The starting design is a nanobody modelled against a glutaredoxin family protein from Euzebya.

Target: MSHVRVYTRTGCHLCEDAIAIVGRLAGPPHTVELVDIDADPAITDEYTIRVPVVEVDGEEVAQYQVNEAVLAGALGA

Starting nanobody: QVQLVETGGGSVQAGDSLTLSCAASERDVDYYMEGWYRQVPGKEREPVAALFVDTGSTNYADSVEGRFTISRDNAKNTMYLRMSSLKPEDTAVYYCAAAVRISPATSELYWGQGTQVTVSS

The predicted pose of the binder on its target:
């Protein structure tokens, strides 16, 4: 069981693609949290050019495009 | 905890239409994103459609684009997947999914139990 976090913003096509892949691979019992970078001023500037960023248990495993094999490996599949 | 409930699954003939519904058991759920995935037994689940609630942006799998429409009824707080021109290869268990806001910046993803759709030739 892992916890996945996706840093995202509204209207971001790459973010939508990343969320779709994460939803496919990180189903129960894994958990998924989406973080809207525009709703948290503390991180907006840092992540504006970085989204999407995918973390597994606090470790970054992808940026921009999600490699399914890398994500599956991080989830222990 | 948010519990999602799918309804509307069933058996139909190729070429028919079918509409799936997804609603939370709780009222006043603040959605960030809603979507549908499907799974054929023995295969990995795959994304079908997604709706990003704030913008109304939608995203569809290539295999269903032009045939399926995701929408929501804000008054009922219910998401729908309208499936038309159904094919036998659309046969699967369909799961609704939703990212629900738990704070201003953070949403958690929840899944329904699944509903069977069977399309006969």
């Amino acid at each position: 069981m892992s916890h996945v976090r996706v840093y995202t913003r509204t209207g971001c096509h790459l973010c939508e693609d990343a969320i779709a892949i994460v939803g496919r691979l990180a189903g129960p019992p894994h958990t998924v949290e989406l973080v809207d970078i525009d709703a948290d001023p503390a991180i907006t500037d840092e992540y504006t050019i970085r989204v999407p960023v995918v973390e597994v248990d606090g470790e970054e495993v992808a940026q921009y495009q999600v490699n399914e094999a890398v994500l599956a490996g991080a989830l222990g599949a | 905890q948010v519990q999602l409930v799918e309804t509307g699954g069933g058996s139909v003939q190729a070429g028919d239409s079918l509409t799936l519904s997804c609603a939370a058991s709780e009222r006043d759920v603040d959605y960030y994103m809603e979507g549908w995935y499907r799974q054929v037994p023995g295969k990995e689940r795959e994304p079908v459609a997604a709706l990003f609630v704030d913008t109304g942006s939608t995203n569809y799998a290539d295999s269903v684009e032009g045939r399926f429409t995701i929408s929501r009824d804000n008054a009922k707080n219910t998401m729908y997947l309208r499936m038309s021109s159904l094919k036998p290869e659309d046969t699967a268990v369909y799961y609704c999914a939703a990212a629900v806001r738990i704070s201003p910046a953070t949403s958690e993803l929840y899944w329904g139990q699944g509903t069977q759709v069977t399309v006969s030739s």

Numbering runs sequentially along each chain, not by an antibody scheme. The binder's CDR3 loop pairs backbone to backbone with the target strand from Val32 to Asp36. CDR1 and CDR2 reach that strand, the loop around Thr10 and the helix bearing Glu16 and Ile19, while the framework lies farther along that helix, near Arg24.

The structures and binding effects here are a model's predictions, plausible but unmeasured. Each design modifies the incumbent, the best design so far, and is compared with it. Substituted residues always belong to the binder, and their contact partners to the target.

## Design 1

Phe52 in CDR2 rests against Glu16 and Ile19. What does p.Phe52Met do?

It is expected to reduce affinity sharply, and no reliable binding pose emerges. Methionine is hydrophobic too, but its flexible chain probably cannot replace a broad, flat ring.

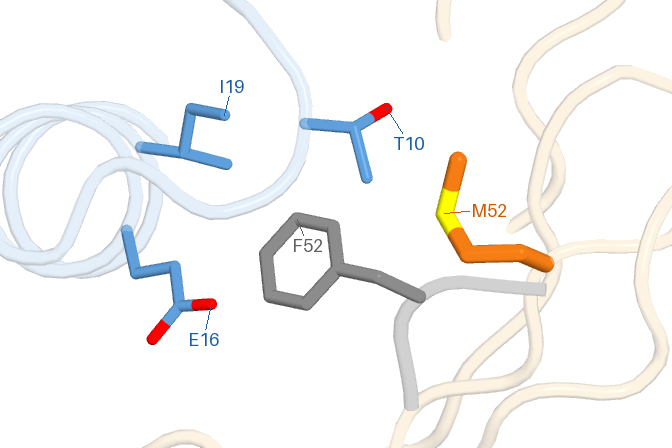
Substitution p.Phe52Met near Thr10, Glu16 and Ile19, with the old side chain gray, the new one orange and target residues blue. In every panel, a dashed line is a polar contact in that particular model; the text follows the consensus of the predictions, so the two can differ.

## Design 2

Besides Phe52, CDR2's Thr55 touches Thr10, and CDR3's Leu109 meets Val32 through packing and a backbone hydrogen bond. How does p.Phe52Asp/p.Thr55Val/p.Leu109Tyr fare?

It comes out far behind in the prediction, with its placement uncertain. Aspartate beside acidic Glu16 is a plausible culprit, though any of the three could contribute.

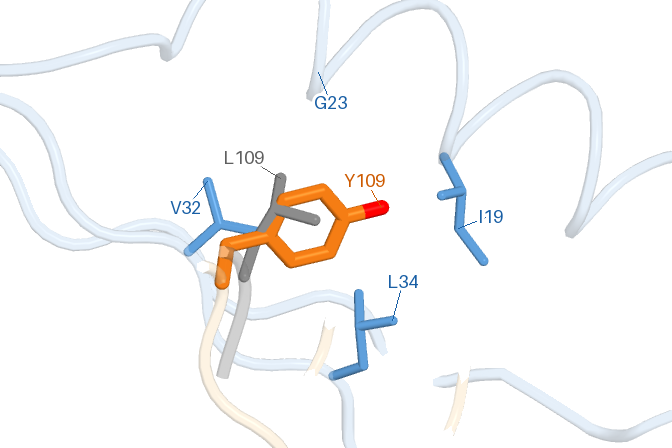
Substitution p.Leu109Tyr with target Ile19, Gly23, Val32 and Leu34.

## Design 3

Met33 in CDR1 contacts Ile19, Ser57 in CDR2 hydrogen-bonds to Glu16, and Ser107 in CDR3 pairs with Leu34's backbone. What follows from p.Met33Gln/p.Ser57Leu/p.Ser107Asn?

The set is computed to be highly unfavorable, and the model cannot settle on a complex. Putting a polar group by Ile19 and a nonpolar one by Glu16 may mismatch both sites.

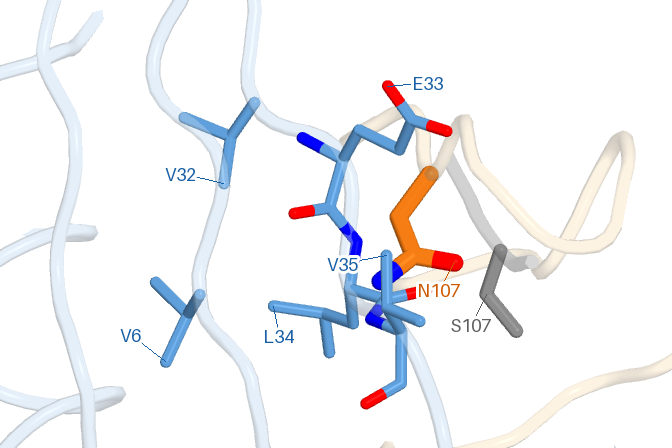
Substitution p.Ser107Asn, laid onto the incumbent's pose, by target Val32, Glu33, Leu34 and Val35.

## Design 4

What if p.Phe52Gly removes the side chain lying against Glu16 and Ile19?

This is expected to reduce affinity, and the pose becomes unreliable. Glycine presumably leaves the helix surface uncovered.

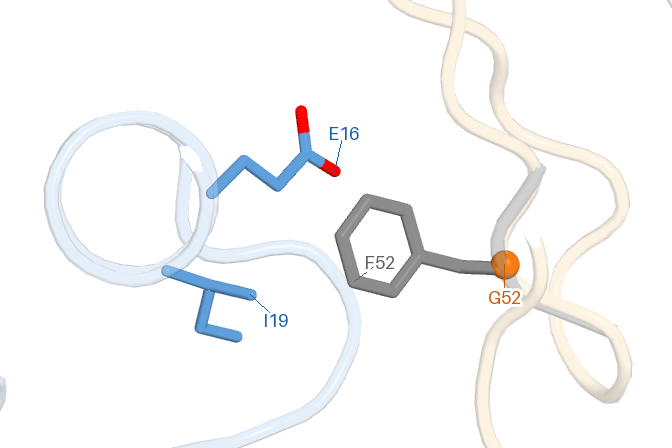
Substitution p.Phe52Gly, laid onto the incumbent's pose, by target Glu16 and Ile19.

## Design 5

Thr55 contacts Thr10, while CDR2's Asn59 only grazes Glu16 and Asp17. Where does p.Thr55Asp/p.Asn59Arg land?

It comes out behind in the prediction. Asp55 finds no stable partner, Arg59 lies against Glu16 without a salt bridge, and binder Phe52 trades Ile19 for Thr10. That lost hydrophobic contact may be the cost.

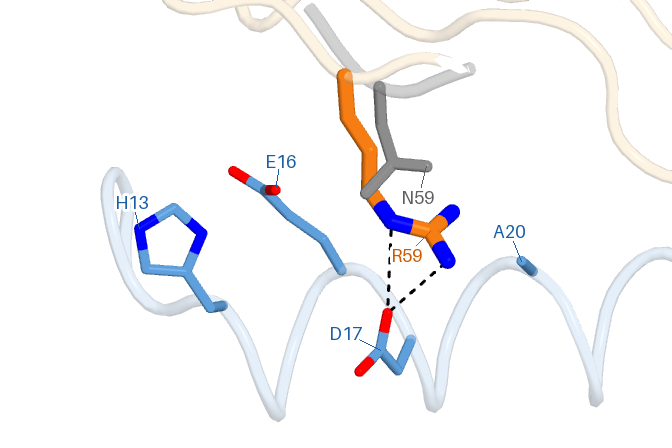
Substitution p.Asn59Arg with target His13, Glu16, Asp17 and Ala20.

## Design 6

How does a different ring, p.Phe52His, perform against Glu16 and Ile19?

The swap is computed to be unfavorable. His52 merely brushes Glu16, while binder Thr55 loses Thr10 and binder Ala99 loses Leu34. A smaller, more polar ring seems to seat the binder less well.

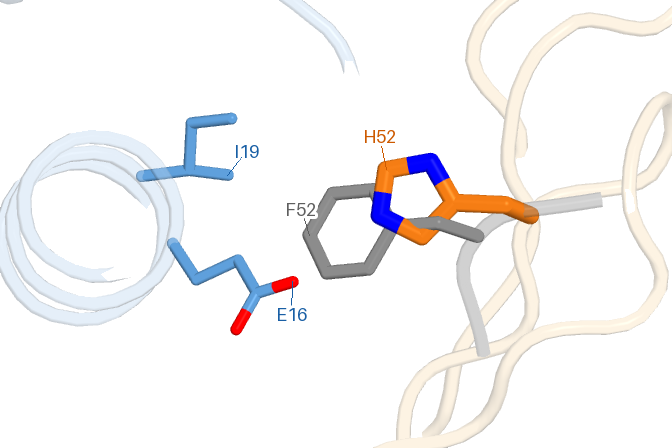
Substitution p.Phe52His with target Glu16 and Ile19.

## Design 7

Met33 packs against Ile19. What is the effect of p.Met33Tyr?

It is expected to enhance affinity, and this design becomes the incumbent. Tyr33 touches both Ile19 and Leu34, binder Tyr37 gains a hydrogen bond to Ile19's backbone, and binder Phe52 reaches Thr10. The ring probably fills the hydrophobic space between helix and strand better.

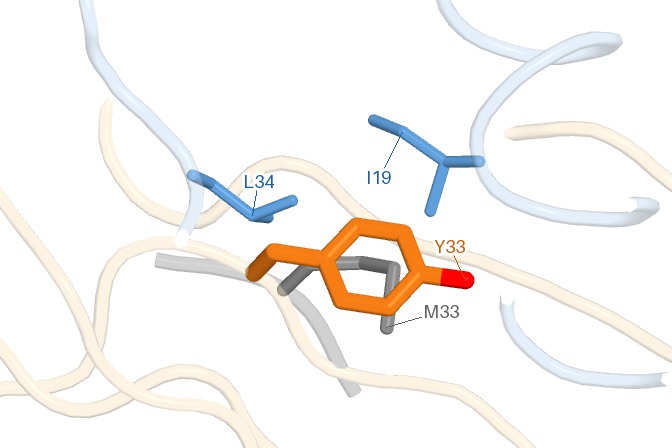
Substitution p.Met33Tyr with target Ile19 and Leu34.

## Design 8

Phe52 now contacts Thr10, Glu16 and Ile19, and Thr55 contacts Thr10. What about p.Phe52Tyr/p.Thr55Ser?

The prediction is essentially level, so the incumbent stays. Tyr52 keeps Glu16 and Ile19, although Ser55 hardly reaches Thr10 and binder Tyr33 loses Leu34. Retaining a six-membered aromatic ring likely preserves the main packing.

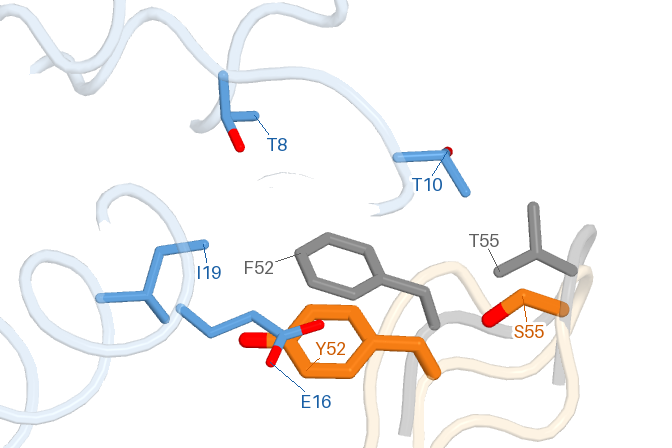
Substitutions p.Phe52Tyr/p.Thr55Ser with target Thr8, Thr10, Glu16 and Ile19.

## Design 9

CDR1's Tyr32 lies against Thr8, Leu34 and Asp36, and CDR2's Thr58 skims Glu16. How does p.Tyr32Glu/p.Thr58Asn compare?

It falls behind in the prediction. Glu32 keeps only a faint contact with Thr8, Asn58 has no steady partner, and binder Tyr33 loses Leu34. Thinner packing around Leu34 may contribute, but neither substitution is isolated.

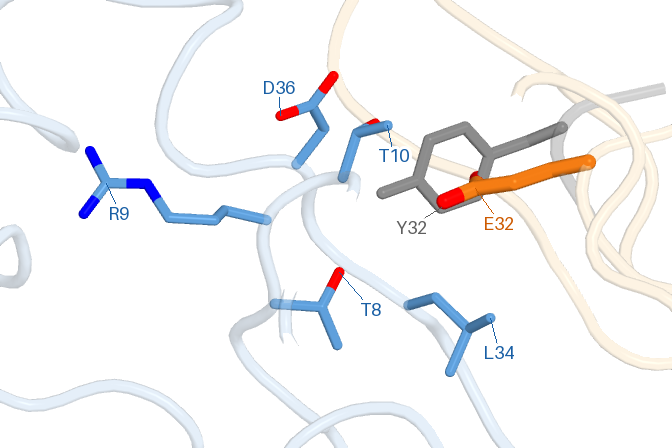
Substitution p.Tyr32Glu with target Thr8, Thr10, Leu34 and Asp36.

## Design 10

Tyr32 covers Thr8, Leu34 and Asp36, CDR3's Thr106 touches Glu33, and Ser107 bonds to Leu34's backbone. What does p.Tyr32Val/p.Thr106Ile/p.Ser107Lys bring?

A large drop in affinity is expected, with no dependable pose. A long lysine might disturb the strand pairing, but there are no contacts to confirm this.

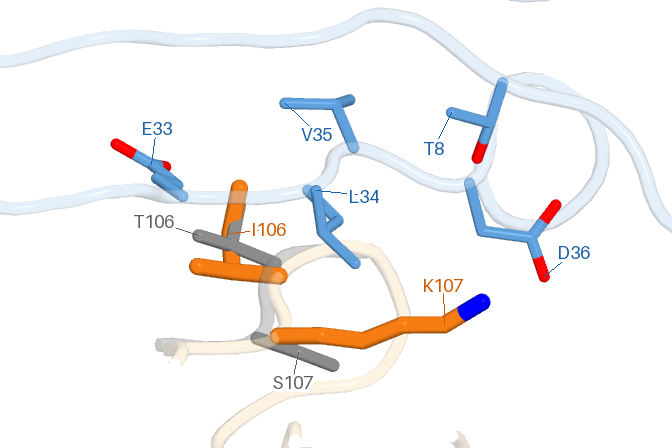
Substitutions p.Thr106Ile/p.Ser107Lys with target Thr8 and Glu33 through Asp36.

## Design 11

CDR1's Tyr31 has no stable contact, Thr55 touches Thr10, and Ser57 hydrogen-bonds to Glu16. What happens with p.Tyr31Ile/p.Thr55Asp/p.Ser57Arg?

The trio comes out ahead in the prediction and is carried forward. Arg57 forms a salt bridge with Glu16, Asp55 keeps Thr10 and adds a hydrogen bond to Gly11's backbone, and Ile31 stays uninvolved. Asp55 made no such bond in design 5, so its value may depend on neighbors such as Arg57.

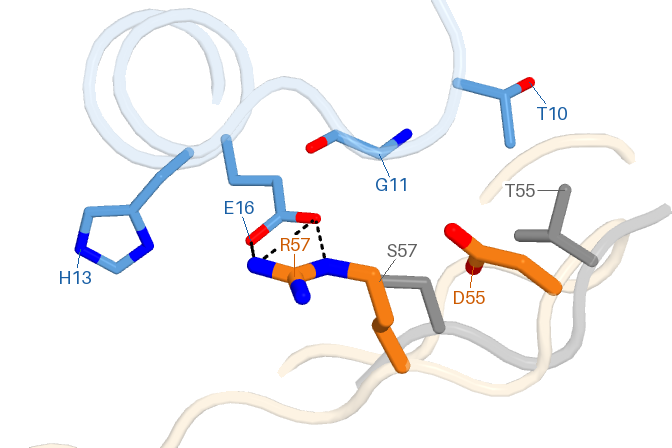
Substitutions p.Thr55Asp/p.Ser57Arg with target Thr10, Gly11, His13 and Glu16.

## Design 12

Asn59 now hydrogen-bonds to Glu16, and Thr106 rests on Glu33. Does p.Asn59Asp/p.Thr106Gly help or hurt?

The pair is computed to be unfavorable. Asp59 sits near the like charges of Glu16 and Asp17, Gly106 scarcely touches the strand, and binder Asp55 loses its bond to Gly11. Repulsion and lost packing could both matter.

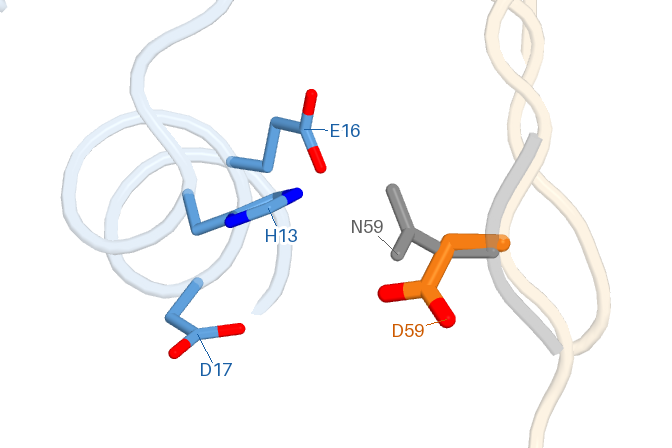
Substitution p.Asn59Asp with target His13, Glu16 and Asp17.

## Design 13

Asn59 bonds to Glu16, Ser107 pairs with Leu34, and CDR3's Glu108 grazes Val32 and Glu33. How does p.Asn59Phe/p.Ser107Val/p.Glu108Phe do?

It trails far behind in the prediction and cannot be placed confidently. Phenylalanine cannot supply the side-chain hydrogen bond to Glu16, and added bulk may crowd the paired strands.

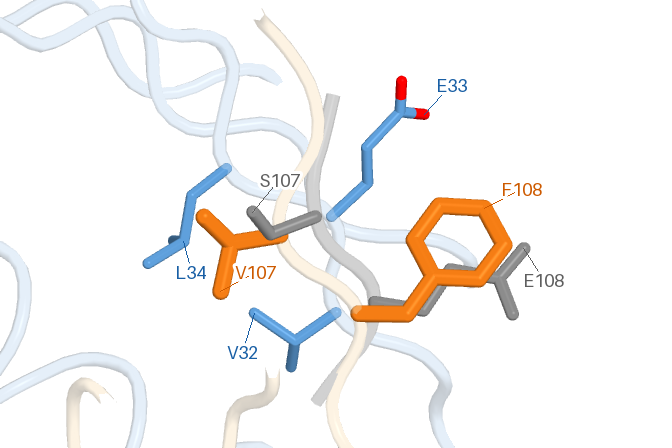
Substitutions p.Ser107Val/p.Glu108Phe with target Val32, Glu33 and Leu34.

## Design 14

Tyr32 contacts Thr8 and Leu34, and Ser107 bonds to Leu34's backbone. What results from p.Tyr32Ile/p.Ser107Thr?

These are expected to reduce affinity greatly, leaving no convincing pose. Even threonine's extra methyl may be too much at 107, although Ile32 could also be responsible.

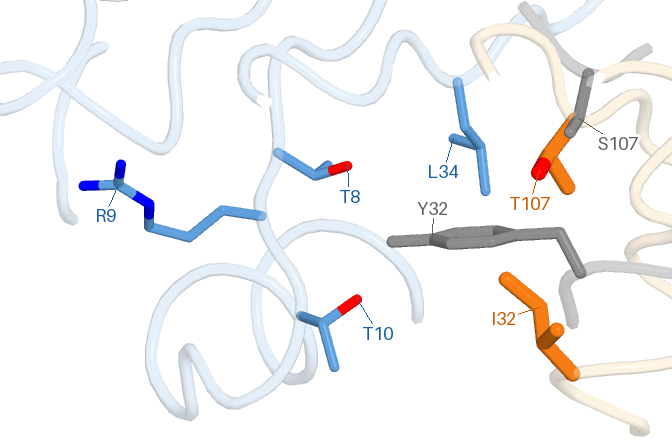
Substitutions p.Tyr32Ile/p.Ser107Thr with target Thr8, Arg9, Thr10 and Leu34.

## Design 15

Phe52 covers Glu16 and Ile19, CDR3's Ala105 pairs with Asp36's backbone and touches Ala39, and Thr106 meets Glu33. What of p.Phe52Arg/p.Ala105Met/p.Thr106Ile?

The combination is computed to be strongly unfavorable, and its pose is unresolved. Losing the ring at 52 could be enough, given designs 1, 4 and 6.

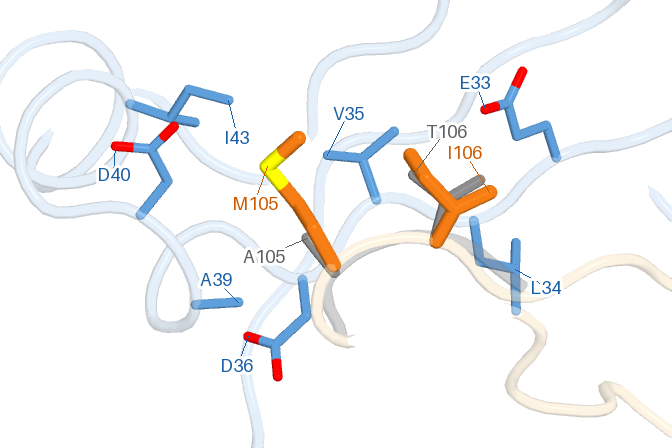
Substitutions p.Ala105Met/p.Thr106Ile with target Glu33, Val35, Asp36 and Ala39.

## Design 16

Tyr32 lies on Thr8 and Leu34, and Ala105 meets Asp36 and Ala39. How does p.Tyr32Asp/p.Ala105Ser compare?

Predicted affinity is about unchanged, and the incumbent remains. Ser105 keeps both of alanine's contacts, probably because it is also small. Asp32 has no lasting contact, suggesting that Tyr32's packing is dispensable in this setting.

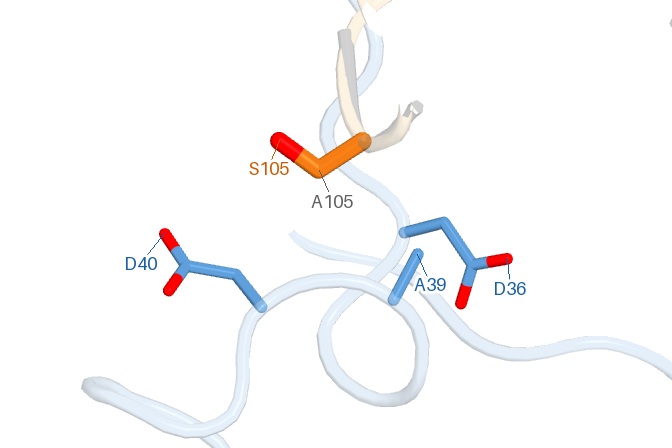
Substitution p.Ala105Ser with target Asp36, Ala39 and Asp40.

## Design 17

The binder's Glu34 in CDR1 has no steady partner, and Thr106 touches Glu33. What does p.Glu34Asn/p.Thr106Ile do?

The pair is expected to enhance affinity and joins the incumbent. Ile106 spans Glu33 and Val35, and binder Arg101 gains a salt bridge with Asp36, though binder Glu108 now nears Glu33's like charge. Asn34 makes no stable contact. Broader packing and one less negative charge may both help. Ile106 also appeared in designs 10 and 15, whose setbacks therefore probably arose from their other substitutions.

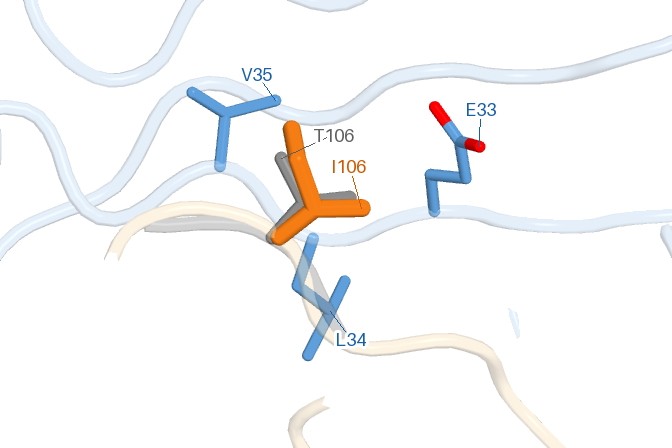
Substitution p.Thr106Ile with target Glu33, Leu34 and Val35.

## Design 18

Tyr32 touches Thr8 and Leu34, and Tyr33 touches Ile19. Asp55 contacts Thr10 and bonds to Gly11, close to Glu16's like charge. How does p.Tyr32Asn/p.Tyr33Ile/p.Asp55His fare?

It comes out behind in the prediction. His55 packs against Thr10 and Gly11 and hydrogen-bonds to Glu16, but Asn32 disengages and Ile33 only skims Ile19 and Leu34. Binder Phe52 also loses Ile19, and binder Ala99 loses Leu34. The lost hydrophobic packing probably outweighs the new polar contact.

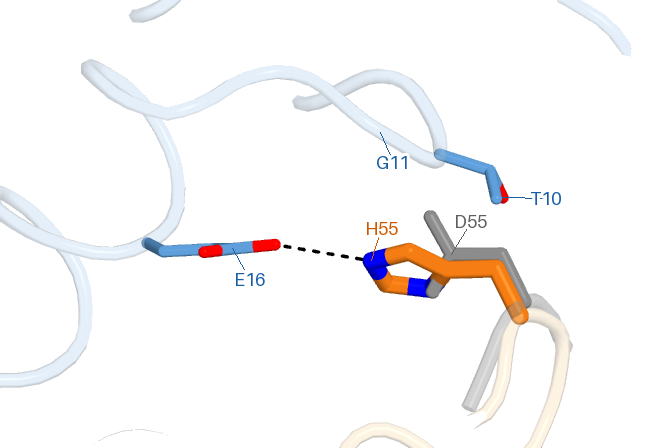
Substitution p.Asp55His with target Thr10, Gly11 and Glu16.

## What this target wants

The best overall is design 17, which carries p.Tyr31Ile/p.Met33Tyr/p.Glu34Asn/p.Thr55Asp/p.Ser57Arg/p.Thr106Ile. It comes out far ahead of the start in the prediction, with a confidently modelled interface.

Final nanobody: QVQLVETGGGSVQAGDSLTLSCAASERDVDIYYNGWYRQVPGKEREPVAALFVDDGRTNYADSVEGRFTISRDNAKNTMYLRMSSLKPEDTAVYYCAAAVRISPAISELYWGQGTQVTVSS

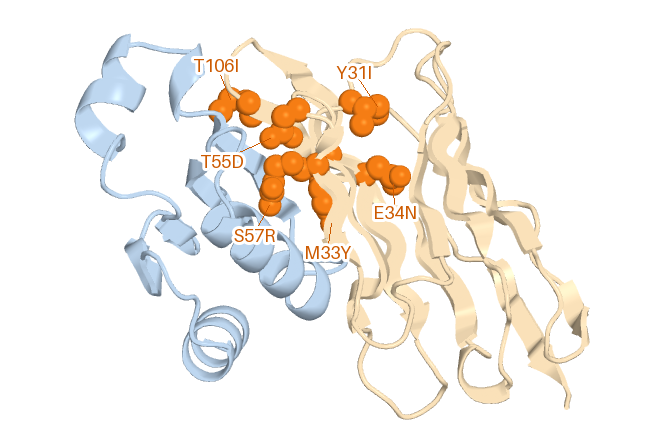
The final complex, with the target pale blue, the binder pale orange and side chains that differ from the start as orange spheres.

The predictions favor large aromatic rings over the target's Ile19: tyrosine at binder position 33, and phenylalanine or perhaps tyrosine at 52. Around the target's Glu16 they favor Arg57 for a salt bridge and Asn59 for a hydrogen bond, with Asp55 reaching the backbone of Gly11. Along the target strand, they favor intact CDR3 backbone pairing through binder positions 105, 107 and 109, with a small residue at 105, isoleucine at 106 and serine at 107. Only the preferences at 33 and 52 rest on single substitutions. The framework's contacts, including binder Glu44's salt bridge with target Arg24, go untested.

The predictions argue against small, flexible or charged replacements at 52, an acid at 59, and giving up hydrophobic packing for a polar contact. Replacing Ser107 also looks risky, since every design that does so loses its pose, though always with other substitutions present.